A binder for this site on a GIY-YIG nuclease family protein from Thermomonas faces a mixed chemical problem: helices and strands present greasy side chains, charged groups and backbone polar atoms close together. The binder here is a 123-residue nanobody. All structures and binding effects below are inferred by computation, and none has been observed experimentally.

Target sequence: MTDGWHLYLLRCRDGSLYAGIATDVERRFRQHAAGTGAKYTRSHPPECVLGSRAYPDRGSALRAECALKRQPKARKLGWLLDGADAAQAGASQPS

Starting nanobody: QVQLQESGGGLVQAGGSLRLSCAASGRTFSDFNVGWFRQAPGKEREFVTAIYGKGGITNYADSVKGRFTISRDNAKNTAYLQMNSLKPEDTAVYYCAGWLPYESSGQKRNSYWGQGTQVTVSS

Predicted structure:
Amino acid sequence: MTDGWHLYLLRCRDGSLYAGIATDVERRFRQHAAGTGAKYTRSHPPECVLGSRAYPDRGSALRAECALKRQPKARKLGWLLDGADAAQAGASQPS
Amino acid sequence: QVQLQESGGGLVQAGGSLRLSCAASGRTFSDFNVGWFRQAPGKEREFVTAIYGKGGITNYADSVKGRFTISRDNAKNTAYLQMNSLKPEDTAVYYCAGWLPYESSGQKRNSYWGQGTQVTVSS
Repeated sequence: MTDGWHLYLLRCRDGSLYAGIATDVERRFRQHAAGTGAKYTRSHPPECVLGSRAYPDRGSALRAECALKRQPKARKLGWLLDGADAAQAGASQPS
Repeated sequence: QVQLQESGGGLVQAGGSLRLSCAASGRTFSDFNVGWFRQAPGKEREFVTAIYGKGGITNYADSVKGRFTISRDNAKNTAYLQMNSLKPEDTAVYYCAGWLPYESSGQKRNSYWGQGTQVTVSS
């Protein structure tokens, strides 16, 4: 088992999406479900984890989280699932 | 280890219907989330619909609500997309995807995609 940083995407009961990073996505989801996770998920109770993706380190996970949050809702899940090759590098092209 | 094969695409007139199938092989599909995504020429792939878990929660893009229905038959390891009231804007390559919500230990990819099936809706 590789313990590392993961970007994850939740569906909330109201249909909204929440993104975050964690080293243990199942434990983080339980924190959200218990109301001890984040301000957003206390008022938007989580329903399930839609998916997650591992990254080499915290910095690459944070950059991926930022990129995911910029995606329109319709593209967030697909973006997360599609990133297998790019996820290892964690590279966004700086410009 | 999981292979996904889409079928059922084709050319249809606006207002018509198509039913896509996504057959899985290699592993039991019932533990996977299954979804449909589409990509029109020159556009990025977008979410269409998904069914999470063993026939549980469904979710639909706003553009297809009321017209498309996702379902699954876990005994046949197959997911379906019923597309009704088709519009030219629905023209795209439709991809089936299967994924687990958490990455498993020892597995580098928890998501799988089919090759895509073309749907063309003429006016």

Numbering runs sequentially along each chain and follows no antibody scheme. Each candidate is made from, and compared with, the best design so far, called the template. Substitutions are always in the nanobody.

## Candidate 1

Problem: Tyr102 in CDR3 rests on target Val25, Glu26 and Val49. Glu103 lies against target Arg53 and hydrogen-bonds to the Ala54 backbone. What does p.Tyr102Trp + p.Glu103Asp do?

Solution: Predicted binding is about the same, so the template stays. Tryptophan covers the same patch. The shorter aspartate only grazes the target, but framework Trp113 gains a hydrogen bond to target Asp82, which may compensate.

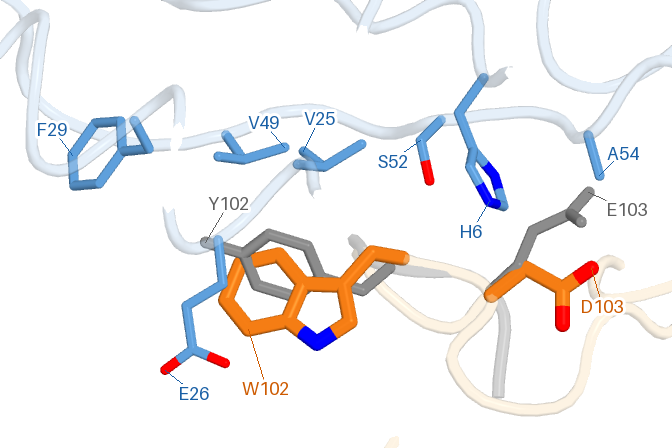
Close-up of p.Tyr102Trp + p.Glu103Asp near target Val25, Glu26, Val49 and Ala54, with old side chains gray, new ones orange and target residues blue. Dashes in these pictures mark polar contacts in a single prediction; the text goes by what most predictions agree on, which may be fewer bonds.

## Candidate 2

Problem: Tyr102 covers target Val25, Glu26 and Val49, while Ser105 just brushes target Met1. How does p.Tyr102Gly + p.Ser105Ala fare?

Solution: It comes out behind in the prediction and is dropped. The complex cannot be modelled with confidence. Losing the aromatic ring is the likelier cause, though the two changes are not separated.

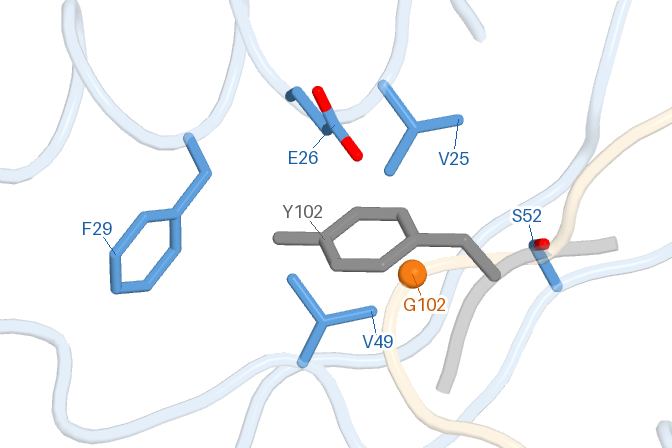
The p.Tyr102Gly substitution beside target Val25, Glu26 and Val49.

## Candidate 3

Problem: The backbone of Thr58 in CDR2 hydrogen-bonds to target Arg11. Trp99 in CDR3 bonds to the target Leu50 backbone and leans on Leu77 and Leu81. What follows from p.Thr58Ile + p.Trp99Ile?

Solution: The pair is predicted to weaken binding and is discarded. No reliable binding arrangement emerges. Isoleucine has neither the broad face nor the ring NH of tryptophan, which plausibly matters, although position 58 may contribute.

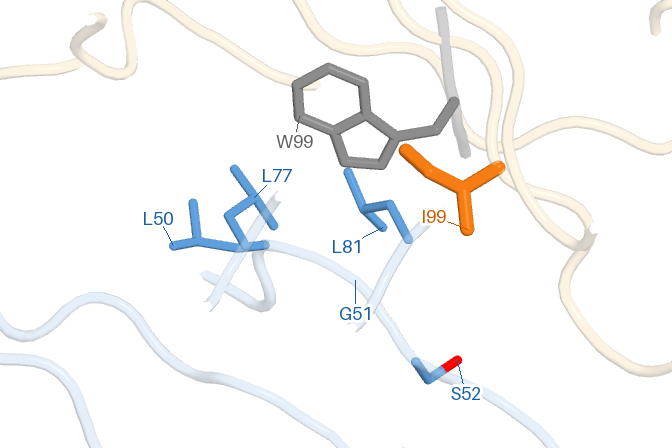
The p.Trp99Ile substitution among target Leu50, Leu77 and Leu81.

## Candidate 4

Problem: Ile57 in CDR2 touches target Glu47. Ser111 in CDR3 touches target Leu81 and bonds to its backbone. What is the effect of p.Ile57Tyr + p.Ser111Leu?

Solution: The prediction is essentially level, and the template stands. Tyr57 also reaches target Cys48. Leu111 keeps the packing without the hydrogen bond, and new bonds from nanobody Glu103 and Arg109 may make up the difference.

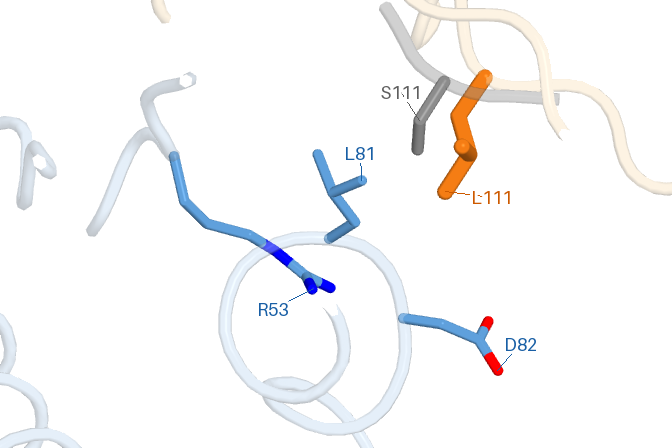
The p.Ser111Leu substitution near target Arg53, Leu81 and Asp82.

## Candidate 5

Problem: Tyr52 in CDR2 sits against target Leu50. What happens with p.Tyr52Phe?

Solution: Modelled binding hardly changes, so the tyrosine remains. Phenylalanine meets Leu50 too, suggesting that the hydroxyl adds little here.

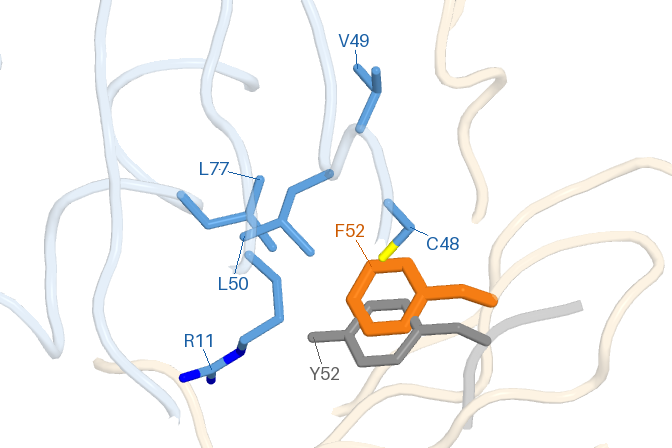
The p.Tyr52Phe substitution near target Cys48, Val49 and Leu50.

## Candidate 6

Problem: Leu100 has no lasting contact with the target, and Ser111 both touches and bonds to target Leu81. Where does p.Leu100Ala + p.Ser111Gly land?

Solution: It roughly ties with the template in the prediction and is not adopted. Neither new residue engages the target steadily, while nanobody Tyr52 picks up target Cys48. The Ser111 hydrogen bond again looks dispensable.

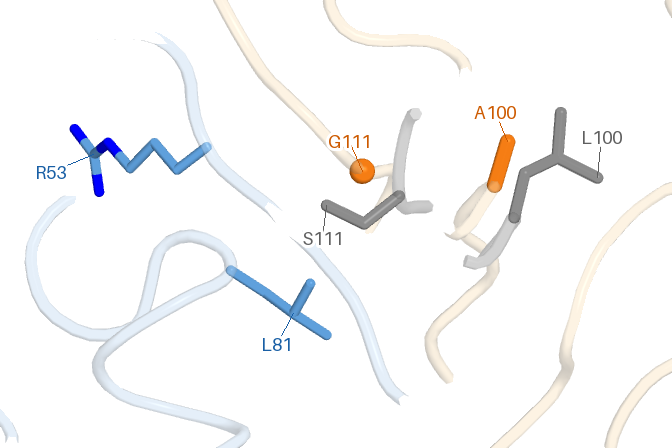
The p.Leu100Ala + p.Ser111Gly pair with target Arg53 and Leu81.

## Candidate 7

Problem: Pro101 in CDR3 rests on target Val49, and its backbone hydrogen-bonds to target Ser52. What does p.Pro101Ser do?

Solution: It is predicted to strengthen binding and becomes the template. Serine keeps those contacts and adds a hydrogen bond to the Val49 backbone, while the nanobody's Glu103 backbone gains one to target Ser52. A small polar residue probably suits this strand because it can satisfy backbone groups that proline's hydrocarbon ring cannot.

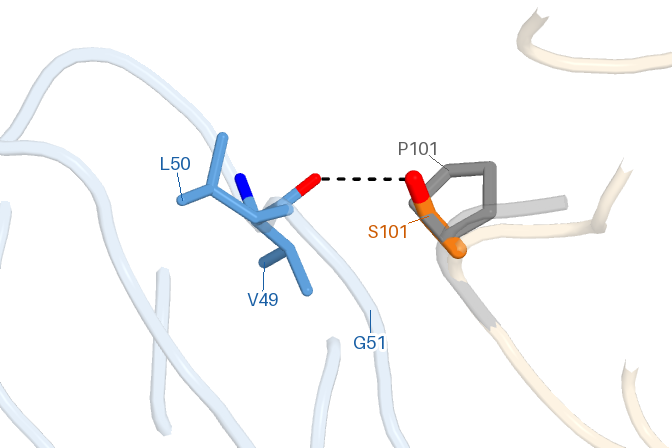
The p.Pro101Ser substitution along target Val49, Leu50 and Gly51.

## Candidate 8

Problem: Asn33 in CDR1 grazes target Leu50, and Ile57 lies on target Glu47. How does p.Asn33Arg + p.Ile57Asn compare?

Solution: This candidate comes out behind in the prediction and is set aside. Arg33 bonds to the target Val49 backbone, and Ser101 loses its bond there, suggesting competition. Asn57 scarcely reaches Glu47, and Glu103 lets go of target Arg53 and Ala54.

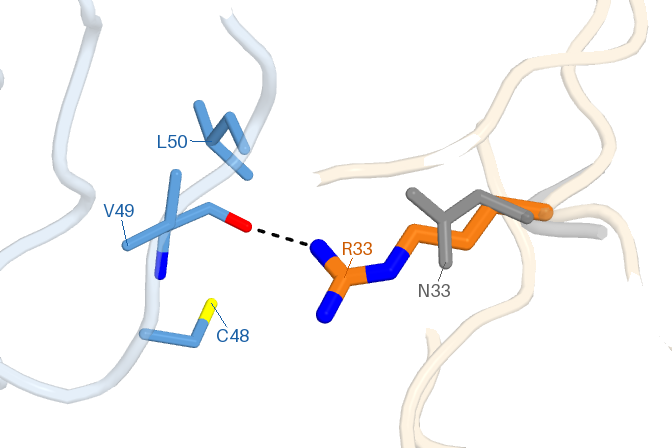
The p.Asn33Arg substitution beside target Cys48, Val49 and Leu50.

## Candidate 9

Problem: Tyr52 contacts target Leu50, whereas Gly106 in CDR3 has no regular partner. What comes of p.Tyr52Thr + p.Gly106Leu?

Solution: The pair comes out ahead in the prediction and is carried forward. Leu106 settles on target Ala54, Tyr55 and Pro56, while Thr52 merely skims target Cys48. Thr58 and Glu103 each lose a hydrogen bond. The newly covered nonpolar surface probably outweighs these losses, though neither substitution is tested alone.

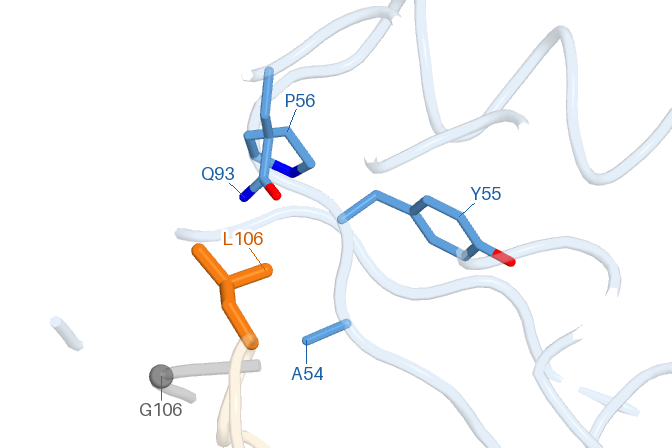
The p.Gly106Leu substitution near target Ala54, Tyr55 and Pro56.

## Candidate 10

Problem: Asn59 in CDR2 touches and hydrogen-bonds to target Arg11, and the Glu103 backbone bonds to target Ser52. What results from p.Asn59Ser + p.Glu103Asp?

Solution: Predicted binding strengthens, making this the new template. Both hydrogen bonds survive, and the Thr58 backbone regains its bond to Arg11. The smaller serine may let CDR2 fit better around that arginine, but credit cannot be assigned.

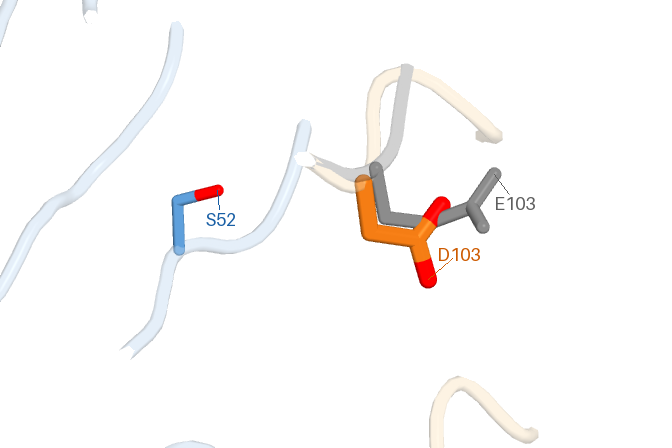
The p.Glu103Asp substitution beside target Ser52.

## Candidate 11

Problem: Thr52 lightly touches target Cys48, and Asn110 in CDR3 lies against target Arg53. What does p.Thr52Phe + p.Asn110Leu do?

Solution: It is predicted to weaken binding, so the template holds. Phe52 reaches target Leu50 and Leu110 stays on Arg53, but Asn33 loses a bond to the Leu50 backbone and Ser111 stops packing on target Leu81. Those neighbouring losses may explain the decline.

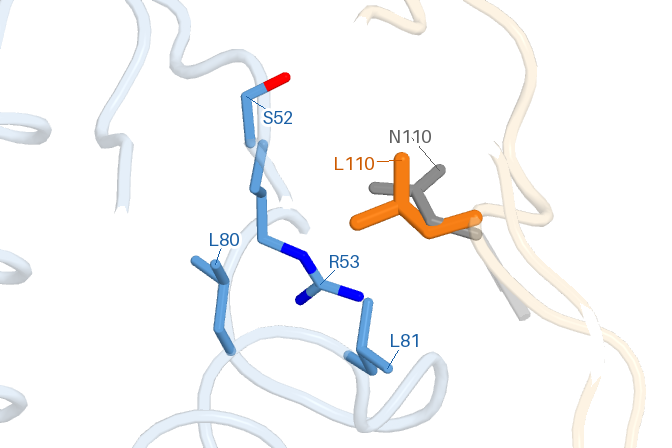
The p.Asn110Leu substitution near target Ser52, Arg53 and Leu81.

## Candidate 12

Problem: Ile57 now contacts target Glu47 and Cys48, and Tyr102 still covers target Val25, Glu26 and Val49. How does p.Ile57Lys + p.Tyr102Trp fare?

Solution: It falls far behind in the prediction and is dropped. Both residues keep their partners, so the contacts do not explain the result. Tryptophan is tolerated in candidate 1, which casts some suspicion on the lysine, though the template differs.

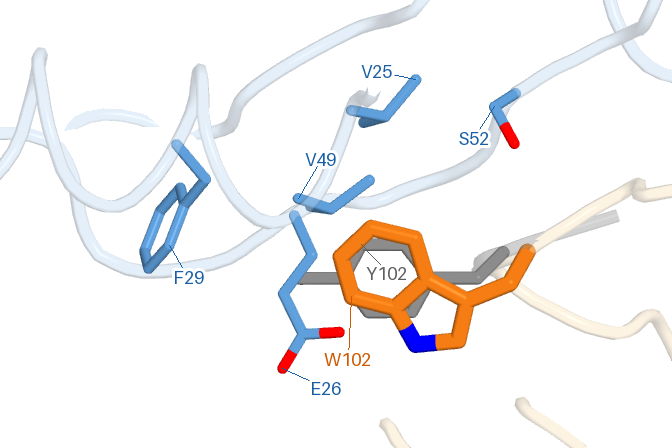
The p.Tyr102Trp substitution near target Val25, Glu26, Phe29 and Val49.

## Candidate 13

Problem: Ile57 rests on target Glu47 and Cys48, while Ser101 hydrogen-bonds to target Val49 and Ser52. What follows from p.Ile57Thr + p.Ser101His?

Solution: The pair is predicted to weaken binding greatly and is not kept. Thr57 retains its partners. His101 keeps most contacts but loses the backbone-to-backbone bond with Ser52. Its bulk may disturb the strand pairing, although a polar residue at 57 could also be costly.

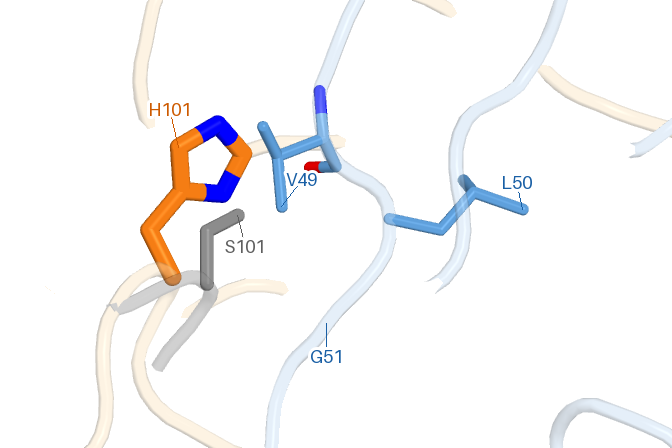
The p.Ser101His substitution along target Val49, Leu50 and Gly51.

## Candidate 14

Problem: Asn33 and Trp99 both bond to the target Leu50 backbone, and Trp99 also meets target Leu77 and Leu81. What is the effect of p.Asn33Asp + p.Trp99Tyr?

Solution: Predicted binding weakens sharply, and the template stays. The candidate has no dependable modelled placement. Aspartate cannot donate a hydrogen bond as asparagine does, and tyrosine differs from tryptophan in shape and donor position, so both links to Leu50 may suffer.

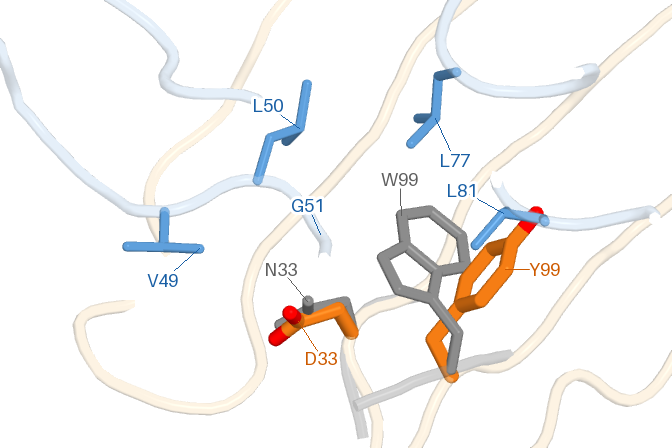
The p.Asn33Asp + p.Trp99Tyr variant laid onto the template's pose, near target Leu50, Leu77 and Leu81.

## Candidate 15

Problem: Ser59 hydrogen-bonds to target Arg11, and Tyr102 lies across target Val25, Glu26 and Val49. Where does p.Ser59Val + p.Tyr102Asp land?

Solution: It comes out behind in the prediction and is discarded. Val59 touches Arg11 without bonding to it. Asp102 gives up the ring's packing and puts a negative charge near Glu26, so repulsion probably adds to the cost.

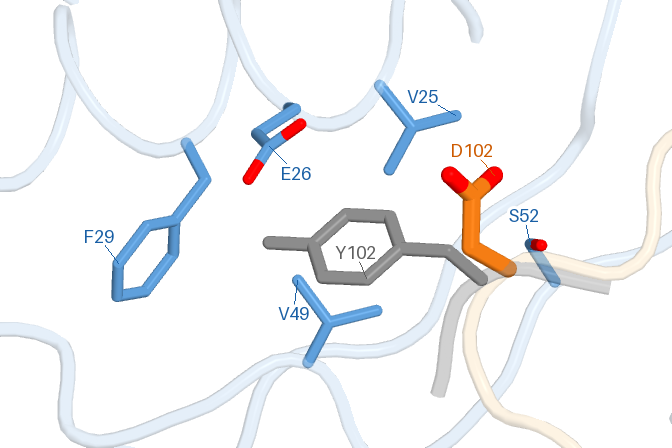
The p.Tyr102Asp substitution beside target Val25, Glu26 and Val49.

## Candidate 16

Problem: The Asp103 backbone bonds to target Ser52, and Ser111 touches and bonds to target Leu81. What does p.Asp103Glu + p.Ser111Ala do?

Solution: It is predicted to strengthen binding and takes over as template. Glu103 keeps the backbone bond, and Ala111 still touches Leu81. Nanobody Asn110 now meets Leu81 and pairs with its backbone, and the Lys108 backbone bonds to target Arg53. In exchange, framework Phe37 and Trp113 leave Leu81, and Arg45 loses its salt bridge to target Asp82. The gain may come from CDR3 reseating, rather than from either side chain directly.

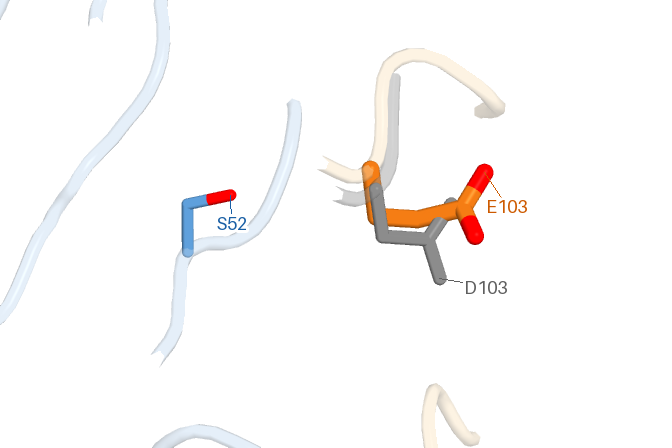
The p.Asp103Glu substitution beside target Ser52.

## Candidate 17

Problem: Ser105 grazes target Ala54. Asn110 bonds to the backbones of target Ser52 and Leu81 and rests on the latter. How does p.Ser105Ile + p.Asn110Ser compare?

Solution: This pair trails in the prediction and is set aside. Ile105 gains a firmer contact with Ala54, but Ser110 loses steady contact, the nanobody shifts, and Leu106 leaves its patch. Serine may be too short to bridge strand and helix, or isoleucine may displace the leucine.

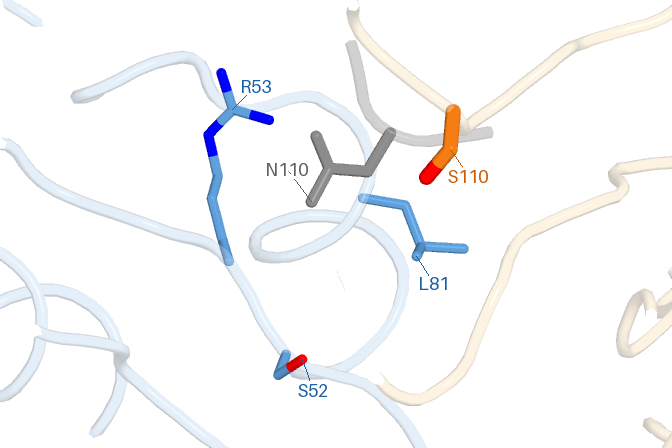
The p.Asn110Ser substitution near target Ser52, Arg53 and Leu81.

## Candidate 18

Problem: Tyr102 sits on target Val25, Glu26 and Val49. What happens with p.Tyr102Phe?

Solution: Predicted binding is about unchanged, and tyrosine is retained. Phenylalanine touches the same residues, suggesting that the ring matters more than its hydroxyl.

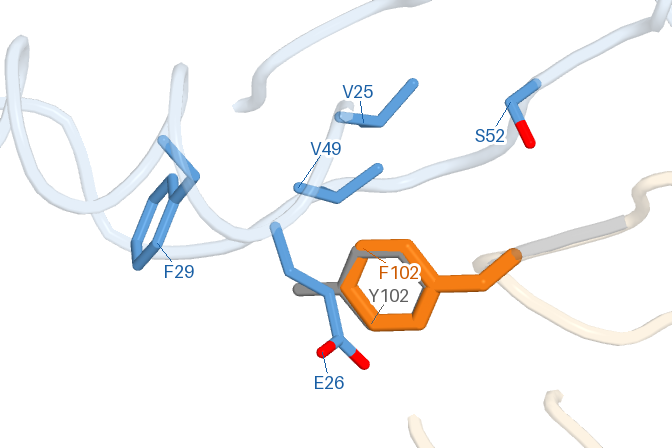
The p.Tyr102Phe substitution near target Val25, Glu26 and Val49.

## The resulting design

Candidate 16 is the best overall, with a confidently modelled interface and predicted binding far ahead of the start. It carries p.Tyr52Thr + p.Asn59Ser + p.Pro101Ser + p.Gly106Leu + p.Ser111Ala, with position 103 back at glutamate.

Final nanobody: QVQLQESGGGLVQAGGSLRLSCAASGRTFSDFNVGWFRQAPGKEREFVTAITGKGGITSYADSVKGRFTISRDNAKNTAYLQMNSLKPEDTAVYYCAGWLSYESSLQKRNAYWGQGTQVTVSS

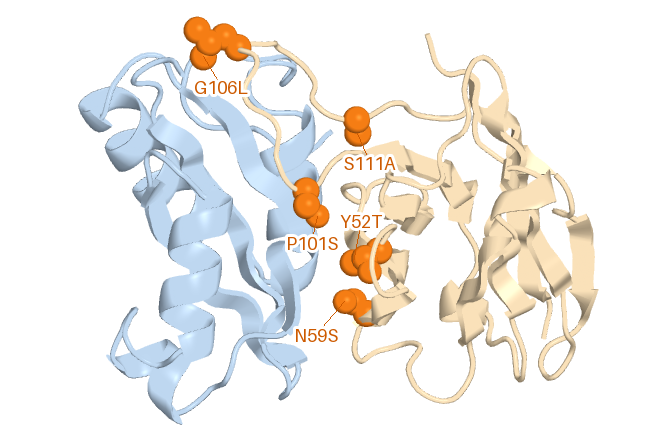
The whole final complex, with the target pale blue, the nanobody pale orange and side chains that differ from the start as orange spheres.

## What this target asks of a binder

The predictions favor a CDR3 that hydrogen-bonds along the target strand from Val49 to Arg53. A small polar serine at nanobody position 101 has the clearest support, since it is tested alone. Asparagines at 33 and 110 bond to the same strand, while 103 contributes through its backbone.

Around these bonds, the predictions favor nonpolar cover: Trp99 on target Leu77 and Leu81, an aromatic ring at 102 on target Val25 and Val49, leucine at 106 on target Ala54 to Pro56, and isoleucine or tyrosine at 57 by target Glu47 and Cys48. Serine suits 59 near target Arg11, and alanine suffices at 111. At the edges, framework Phe37 and Phe47 meet target Leu77, Glu44 pairs with target Arg75, and CDR3 Arg109 pairs with target Asp82 and Asp85.

The predictions disfavor replacing Trp99 or Asn110, glycine or an acid at 102, histidine at 101, a charge at 33, and asparagine, threonine or lysine at 57. Each of these warnings rests on paired substitutions, so the blame remains an inference.